# Designing a minibinder against a Eubacteriaceae transcriptional regulator

A methionine, with its long, flexible, sulfur-containing side chain, stands out in the middle of this binding site. Around it lie leucines, isoleucines and another methionine, bordered by charged residues. This largely helical surface belongs to a transcriptional regulator from Eubacteriaceae, and the sequence here may be one domain of that protein.

Target: MNESKKNILVRLNRIEGQIRGIQKMIENDEECKSVLTQLSAVKSALDSTSAIILDAHAKKCLRGIIDKDDEMDIEELMALMKKFLK

Starting design, a 93-residue minibinder: GDEEARKLVAAAKKAVKELVEGGSDTIDFWRPMLKILDKAEGLSAEQQIELFEQMIPFLEEVIANEDVSEETLLVLKFQIKVFKYEIKKIKAS

Folding the sequences together gives this model.
Amino acid sequence: MNESKKNILVRLNRIEGQIRGIQKMIENDEECKSVLTQLSAVKSALDSTSAIILDAHAKKCLRGIIDKDDEMDIEELMALMKKFLK
Amino acid sequence: GDEEARKLVAAAKKAVKELVEGGSDTIDFWRPMLKILDKAEGLSAEQQIELFEQMIPFLEEVIANEDVSEETLLVLKFQIKVFKYEIKKIKAS
């Protein structure tokens, strides 16, 4: 998780910067189309970050199940993935 | 029906090949596979079982014959468990 955690934080930091950029665009009365295009990029970046978080979680849970160190049933993990990986 | 099932099997095999051949991130595997499972719900129970039963030996062969990273191996093993679970659910209905 430590390397995944660092990657996740870097991605979230970039997203924060993108959001601040959108705030500036709105303050400057930039066109709706331009603002929505940047917002769409933020949504994509968040979806990508969610996928990384879930990928790391899934691998951790499956490793535990396979090795019998941790338990998480398939149904529970699939429900999380369906919820967050639309 | 039957054409839809064949398309879903082909899409699933393509996603596996892209993951194994190093062209895609494991993240890029989860999304299409979940979409395939969602679309499979539109098939008959018999067609769903056939789809998943074709995929299980395909994945087992990939695991046995391909030199994959530990991360990829975990992902493929999980996918087998998912397909076995889905078959079990359908047969219990």
């Amino acid at each position: 998780m430590n390397e995944s955690k660092k990657n996740i934080l870097v991605r979230l930091n970039r997203i924060e910067g993108q959001i601040r950029g959108i705030q500036k665009m709105i303050e400057n009365d930039e066109e709706c189309k331009s603002v929505l295009t940047q917002l769409s990029a933020v949504k994509s970046a968040l979806d990508s970050t969610s996928a990384i978080i879930l990928d790391a979680h899934a691998k951790k849970c499956l490793r535990g199940i396979i090795d019998k160190d941790d338990e998480m049933d398939i149904e529970e993990l699939m429900a999380l993935m369906k919820k967050f990986l639309k | 029906g039957d054409e839809e099932a064949r398309k879903l099997v082909a899409a699933a095999k393509k996603a596996v090949k892209e993951l194994v051949e190093g062209g895609s991130d494991t993240i890029d595997f989860w999304r299409p596979m979940l979409k395939i499972l969602d679309k499979a719900e539109g098939l008959s129970a018999e067609q769903q079982i056939e789809l998943f039963e074709q995929m299980i030996p395909f994945l087992e062969e990939v695991i046995a014959n391909e030199d994959v990273s530990e991360e990829t191996l975990l992902v493929l093993k999980f996918q087998i468990k998912v397909f076995k679970y889905e078959i079990k659910k359908i047969k219990a209905s």

Every structure and every effect on binding described here comes from computation, not measurement.

The binder meets the target with helices 2 and 4. From helix 2, its Trp30 and Leu34 rest on the target's Met81, while from helix 4 its Phe78 reaches the central methionine, Met78. Mutations always refer to the binder, and each variant is made from, and compared with, the best design so far.

## Glu71Asp

Here is the call for Glu71Asp: predicted binding is flat. The shorter acid on helix 4 keeps the salt bridge to the target's Lys59 and adds one to Arg63, while the binder's Glu70 loses its own bridge to Arg63. The charge pairing seems merely to be redistributed, and the starting design stays.

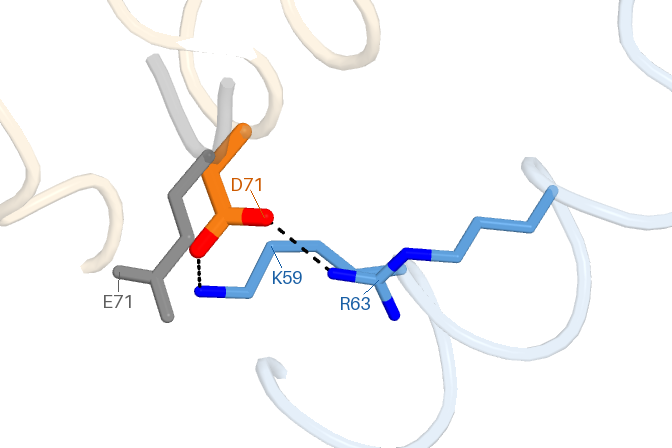
Glu71Asp near Lys59 and Arg63, with the old side chain gray, the new one orange and target residues blue. In every panel, a dashed line is a polar contact in that particular model; some don't hold up in repeat predictions, and the text doesn't count them.

## Glu70Leu and Phe78Leu

With Glu70Leu and Phe78Leu, the modelled hold of the binder on the target loosens. Leucine at 70 cannot form the salt bridge to the target's Arg63. Leucine at 78 keeps the target's Leu62 and Leu77 and gains Ala58, but loses Met78 and Met81, which the larger ring reached. Either loss could matter, and neither mutation is kept.

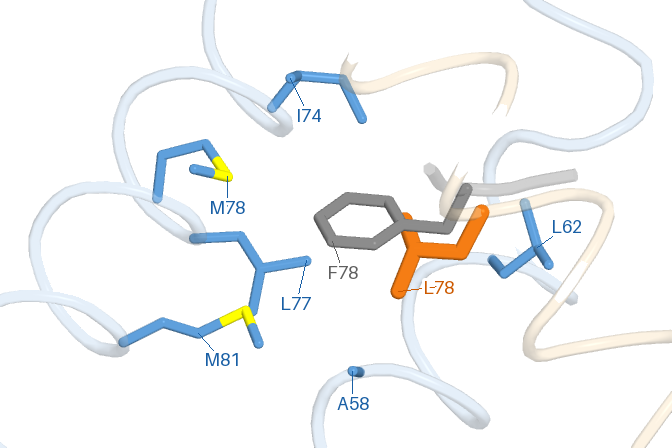
Phe78Leu among the target's Ala58, Leu62, Leu77, Met78 and Met81.

## Asp38Glu and Tyr85Leu

The Asp38Glu and Tyr85Leu substitutions enhance predicted affinity for the target. Position 38, on helix 2, has no lasting contact before or after. Leucine at 85, on helix 4, gives up the tyrosine's hydrogen bond to the target's Glu75 but lies against its Glu71 as well as Ile74 and Glu75. The binder's Lys89 now pairs with Glu75. Trading a hydrogen bond for a salt bridge may help, though the mutations are not tested separately. Both are carried forward.

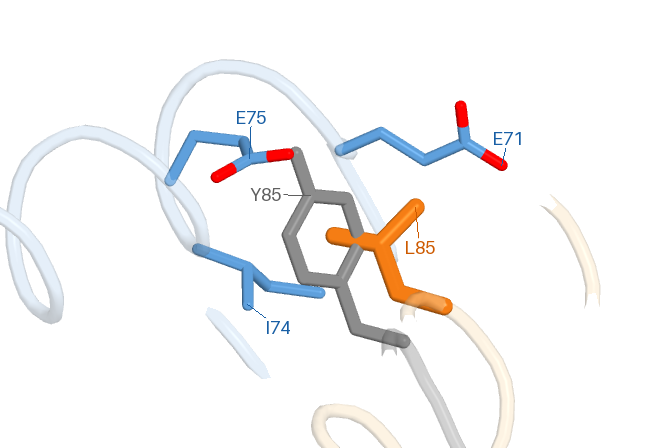
Tyr85Leu beside the target's Glu71, Ile74 and Glu75.

## Trp30Tyr and Phe78Thr

For Trp30Tyr with Phe78Thr, predicted binding is sharply down, and no reliable bound arrangement emerges. Before the change, the binder's Trp30 covers the target's Leu62, Met81 and Leu85, and its Phe78 covers Leu62, Ile65, Ile74, Leu77 and Met78. Small, polar threonine seems a poor filler for such a greasy surface, but both rings change at once. The pair is dropped.

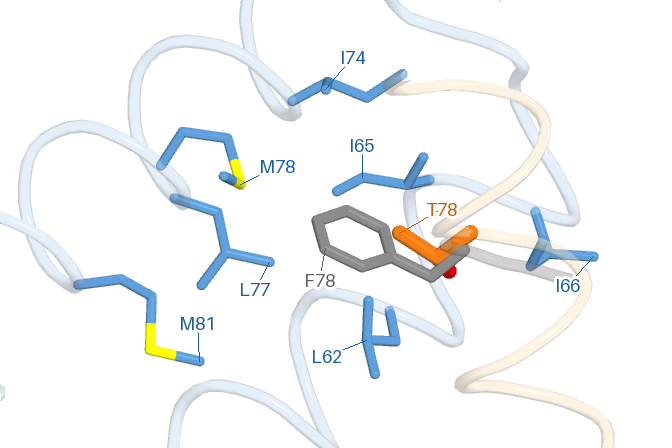
Phe78Thr with the target's Leu62, Ile65, Ile74, Leu77 and Met78.

## Leu34Val

With Leu34Val, the computed hold is essentially unchanged. Valine stays on the target's Met81 and exchanges Leu85 for Lys82. The binder's Arg31 picks up that leucine while losing its hydrogen bond to the backbone of the target's Lys86. A smaller hydrophobic residue appears adequate here, but it is not adopted at this point.

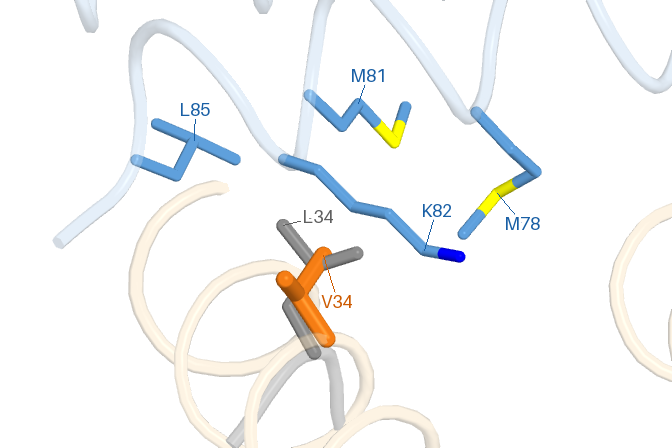
Leu34Val facing the target's Met78, Met81, Lys82 and Leu85.

## Trp30Tyr

The Trp30Tyr substitution alone is neutral with respect to predicted affinity. Tyrosine loses the hydrogen bond to the target's Asp55 and the contact with Leu62, yet retains Met81 and Leu85 and adds Ala58. Another aromatic ring can evidently serve, which points to Phe78Thr, alone or in combination, as the cause of the earlier collapse. Tryptophan stays.

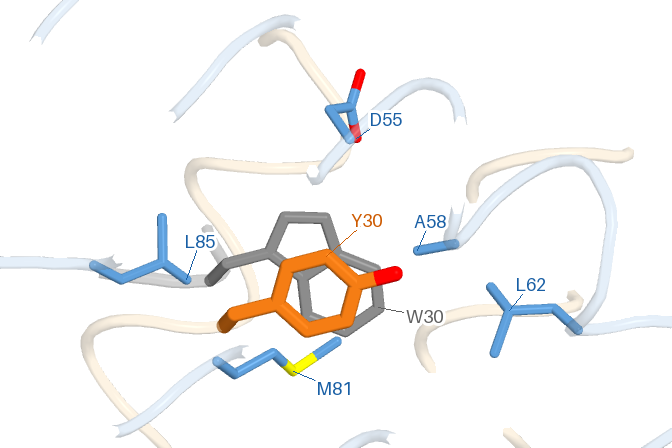
Trp30Tyr with the target's Asp55, Ala58, Leu62, Met81 and Leu85.

## Ile27Val, Glu70Gln and Leu74Ser

Taking Ile27Val, Glu70Gln and Leu74Ser together, the call is that binding goes down in the model. Valine on helix 2 no longer reaches the target's Ile52, and uncharged glutamine loses the bridge to Arg63. Serine on helix 4 touches only Leu62, where leucine also covered Arg63 and Ile66. Each mutation thins the interface, so the blame cannot be assigned, and all are discarded.

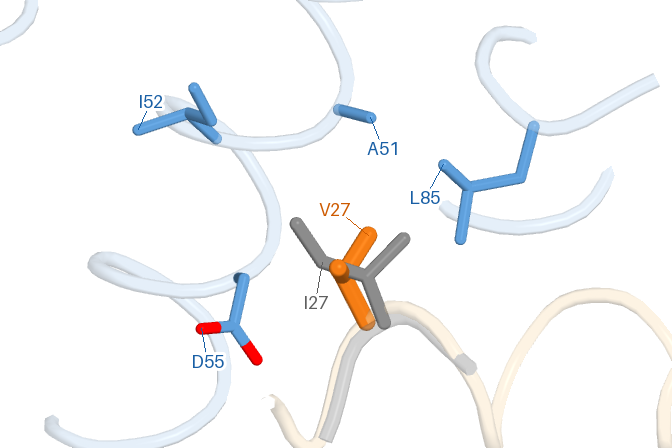
Ile27Val near the target's Ala51, Ile52 and Asp55.

## Trp30Tyr and Phe78Tyr

With Trp30Tyr and Phe78Tyr, the expected hold stays about the same. Tyrosine at 78 preserves the phenylalanine's packing, adds the target's Met81, and hydrogen-bonds to the backbone at Ile74 and Met78. Tyrosine at 30, however, now rests only on Met81. Gains and losses may cancel, and the best design so far stands.

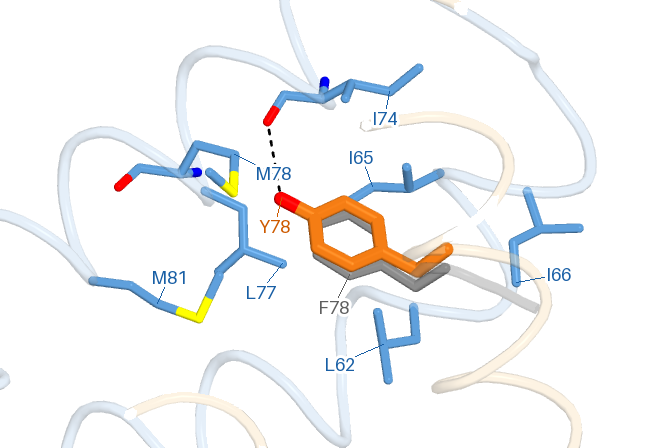
Phe78Tyr among the target's Leu62, Ile65, Ile74, Leu77, Met78 and Met81.

## Leu34Val, Lys77Gln and Phe78Tyr

The Leu34Val, Lys77Gln and Phe78Tyr substitutions raise predicted affinity. Valine again sits on the target's Met81 and Lys82, and glutamine touches Ile66 as lysine did. Tyr78 again combines hydrophobic packing with hydrogen bonds to the target's backbone, this time alongside the binder's Trp30, which gains Asp55 and Ala58 but leaves Leu85. Satisfying backbone groups without sacrificing the ring is a plausible benefit, though no single mutation can claim the credit. All three are carried forward.

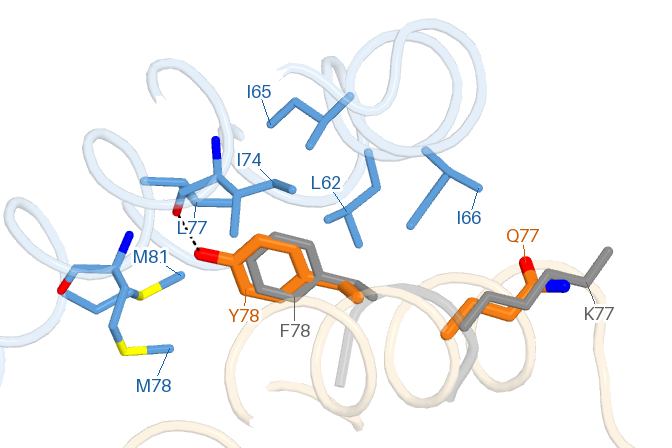
Phe78Tyr and Lys77Gln beside the target's Leu62, Ile66, Ile74 and Met78.

## Val34Gly, Glu71Lys and Leu74Gly

For Val34Gly, Glu71Lys and Leu74Gly, predicted binding is far down. With no side chains, the glycines only graze the target, at Lys82 from position 34 and at Leu62, Arg63 and Ile66 from position 74. Glycine also tends to destabilize helices. Lysine at 71 replaces a salt bridge with a positive charge beside the target's Lys59. Lost packing and repulsion probably add up, and the variant is set aside.

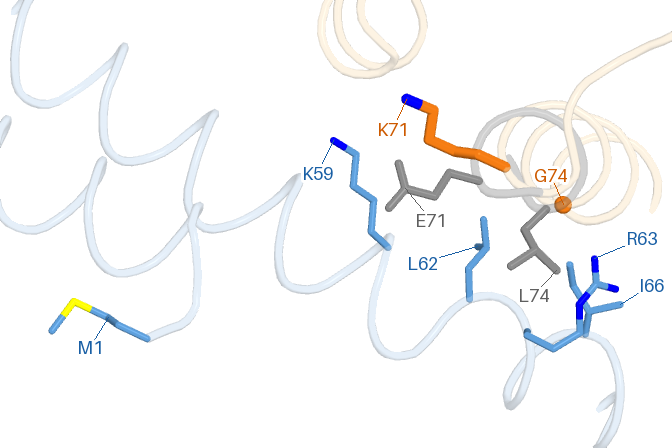
Leu74Gly and Glu71Lys near the target's Lys59, Leu62, Arg63 and Ile66.

## Glu41Lys, Glu71Leu and Tyr78Met

With Glu41Lys, Glu71Leu and Tyr78Met, the modelled hold loosens drastically, leaving no trustworthy placement of the binder. The mutations remove the acids that paired with the target's Lys82 and Lys59, along with the ring that hydrogen-bonded to its backbone. Their individual costs cannot be separated, and none is retained.

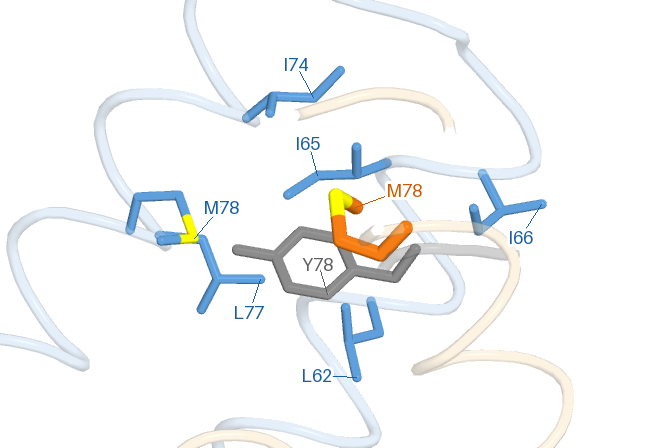
Tyr78Met with the target's Leu62, Ile65, Ile74, Leu77 and Met78.

## Val75Ile

The Val75Ile substitution leaves computed affinity about where it was. Either side chain on helix 4 only brushes the target's Leu62, so the extra carbon apparently finds little to do. Valine remains.

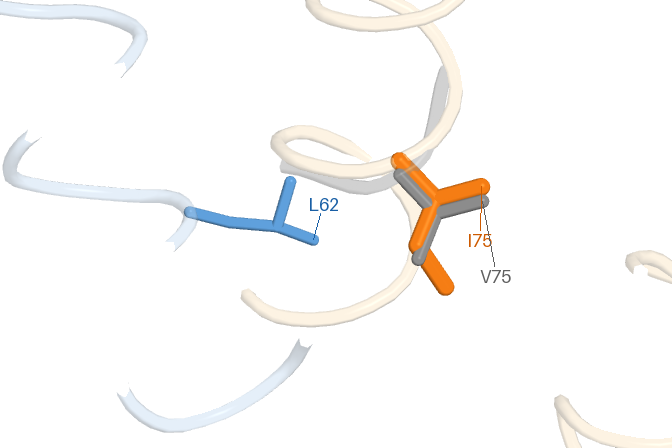
Val75Ile beside the target's Leu62.

## Arg31Phe and Val34Leu

Here is the call for Arg31Phe with Val34Leu: expected binding is down. Phenylalanine lies on the target's Leu85 and Lys86 in place of arginine's backbone hydrogen bond, and leucine adds Met78 and Leu85. The binder's Glu41, meanwhile, loses its bridge to the target's Lys82. Leucine and valine were interchangeable in an earlier background, which casts some suspicion on Arg31Phe. More packing is no guarantee of improvement, and both mutations are dropped.

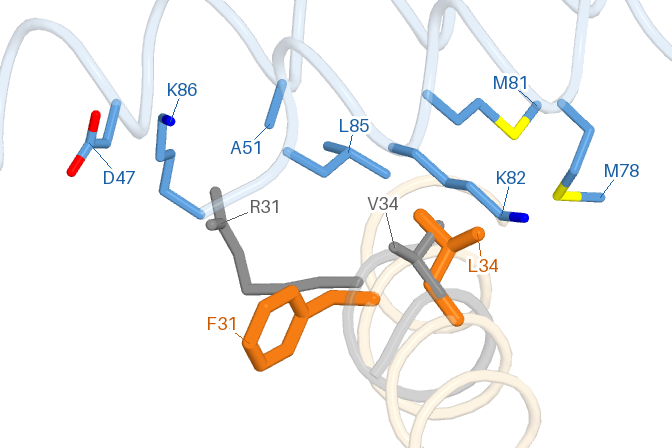
Val34Leu and Arg31Phe facing the target's Met78, Met81, Lys82, Leu85 and Lys86.

## Leu37Asn and Glu70Tyr

With Leu37Asn and Glu70Tyr, the predicted hold weakens. Polar asparagine on helix 2 scarcely reaches the target's Met78, which leucine covered, and the binder's Tyr78 also stops packing against that methionine. Tyrosine at 70 offers the target's Arg63 a hydrogen bond but no opposite charge. Both changes plausibly cost something, and neither is kept.

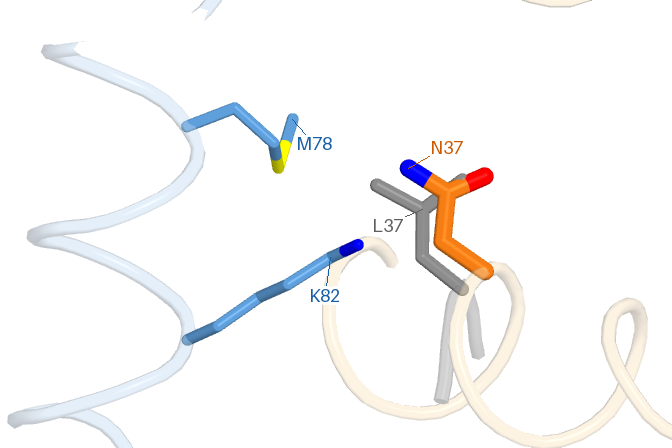
Leu37Asn near the target's Met78 and Lys82.

## Thr26Asn and Trp30Ser

The Thr26Asn and Trp30Ser substitutions reduce modelled affinity. Asparagine loses the threonine's hydrogen bonds to the target's Asp55 and Lys59. Serine still bonds to Asp55 and touches Met81, but gives up Ala58 and Leu62. Since tyrosine was tolerated at 30 without the Asp55 bond, bulk may matter more there than hydrogen bonding, although Thr26Asn clouds the comparison. The pair is not taken forward.

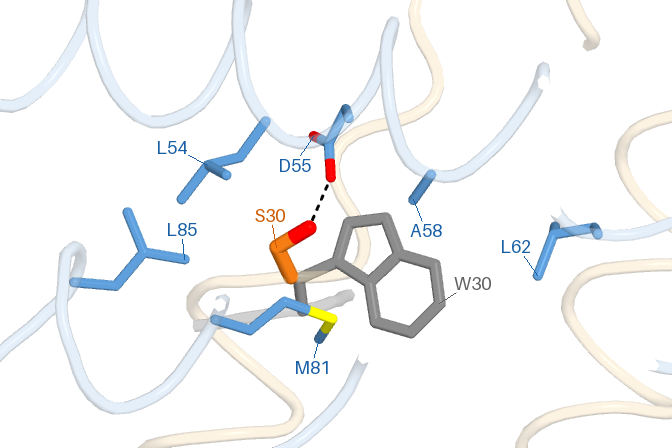
Trp30Ser with the target's Asp55, Ala58, Leu62 and Met81.

## Ile27Asn and Lys81His

For Ile27Asn with Lys81His, computed binding is down. Asparagine stays against the target's Ala51 and Asp55 and adds a backbone hydrogen bond to the latter. Histidine on helix 4 keeps the target's Ile66 and Ile74, but its link to Asp69 is a hydrogen bond where lysine made a salt bridge. Weaker charge pairing or lost hydrophobic character could be responsible. Both mutations are left behind.

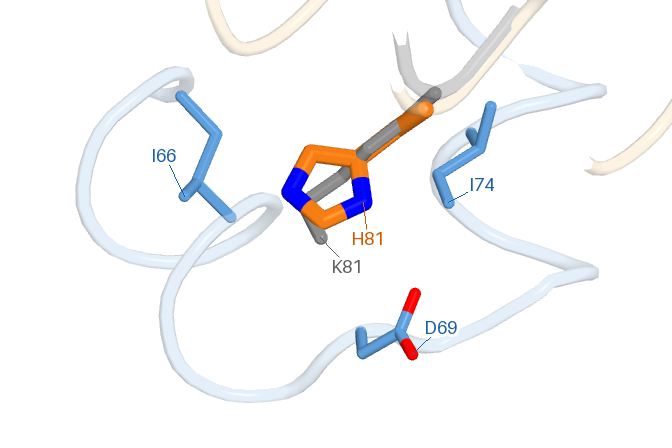
Lys81His beside the target's Ile66, Asp69 and Ile74.

## Pro32Val

With Pro32Val, the predicted hold of the binder on the target tightens. Neither residue makes a lasting target contact, so direct contacts do not explain the result. Proline lacks the backbone NH that helices use for hydrogen bonding, and replacing it may let helix 2 settle differently. In keeping with that, the binder's Trp30 and Val34 gain the target's Leu85 and its Met33 gains Met81, although some packing from helix 4 is lost. The mutation is kept.

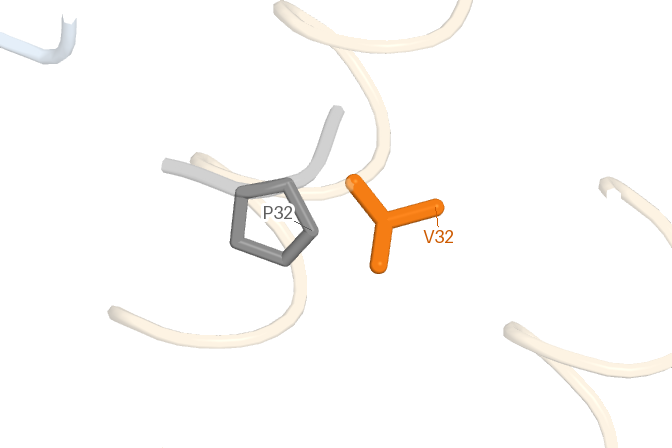
Pro32Val, with no target residue close enough to be drawn.

## The resulting design

The best design overall carries Pro32Val, Leu34Val, Asp38Glu, Lys77Gln, Phe78Tyr and Tyr85Leu. Its interface is confidently modelled, and it is predicted to bind far better than the starting design.

Final sequence: GDEEARKLVAAAKKAVKELVEGGSDTIDFWRVMVKILEKAEGLSAEQQIELFEQMIPFLEEVIANEDVSEETLLVLQYQIKVFKLEIKKIKAS

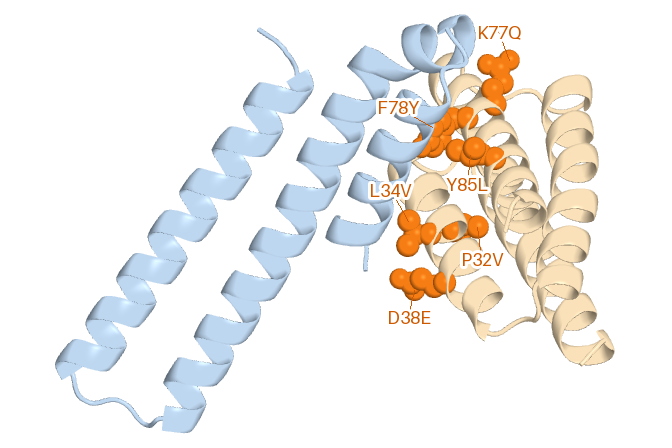
The whole final complex, with the target pale blue, the binder pale orange and the side chains that differ from the start as orange spheres.

## What this target wants from a binder

The predictions favor large aromatic side chains at binder positions 30 and 78, covering the target's hydrophobic surface around Leu62, Ile74, Leu77 and Met81. Tryptophan or tyrosine serves at 30. Phenylalanine or tyrosine serves at 78, where tyrosine can also bond to the target's backbone. Hydrophobic residues at binder positions 27, 34, 37, 74 and 85 extend this cover, and helix 2 fares better with valine than proline at 32.

Around the edge, the predictions favor complementary charges. Binder acids at 41, 70 and 71 meet the target's Lys82, Arg63 and Lys59, while binder lysines at 81, 88 and 89 meet its Asp69, Glu71 and Glu75. The binder's Thr26 adds hydrogen bonds to Asp55 and Lys59.

The changes to avoid are removing either aromatic ring, putting glycine or small polar residues at packing positions, and neutralizing or reversing the paired charges. These warnings come from variants with several mutations, so they describe the preferred chemistry more firmly than the cost of any single change.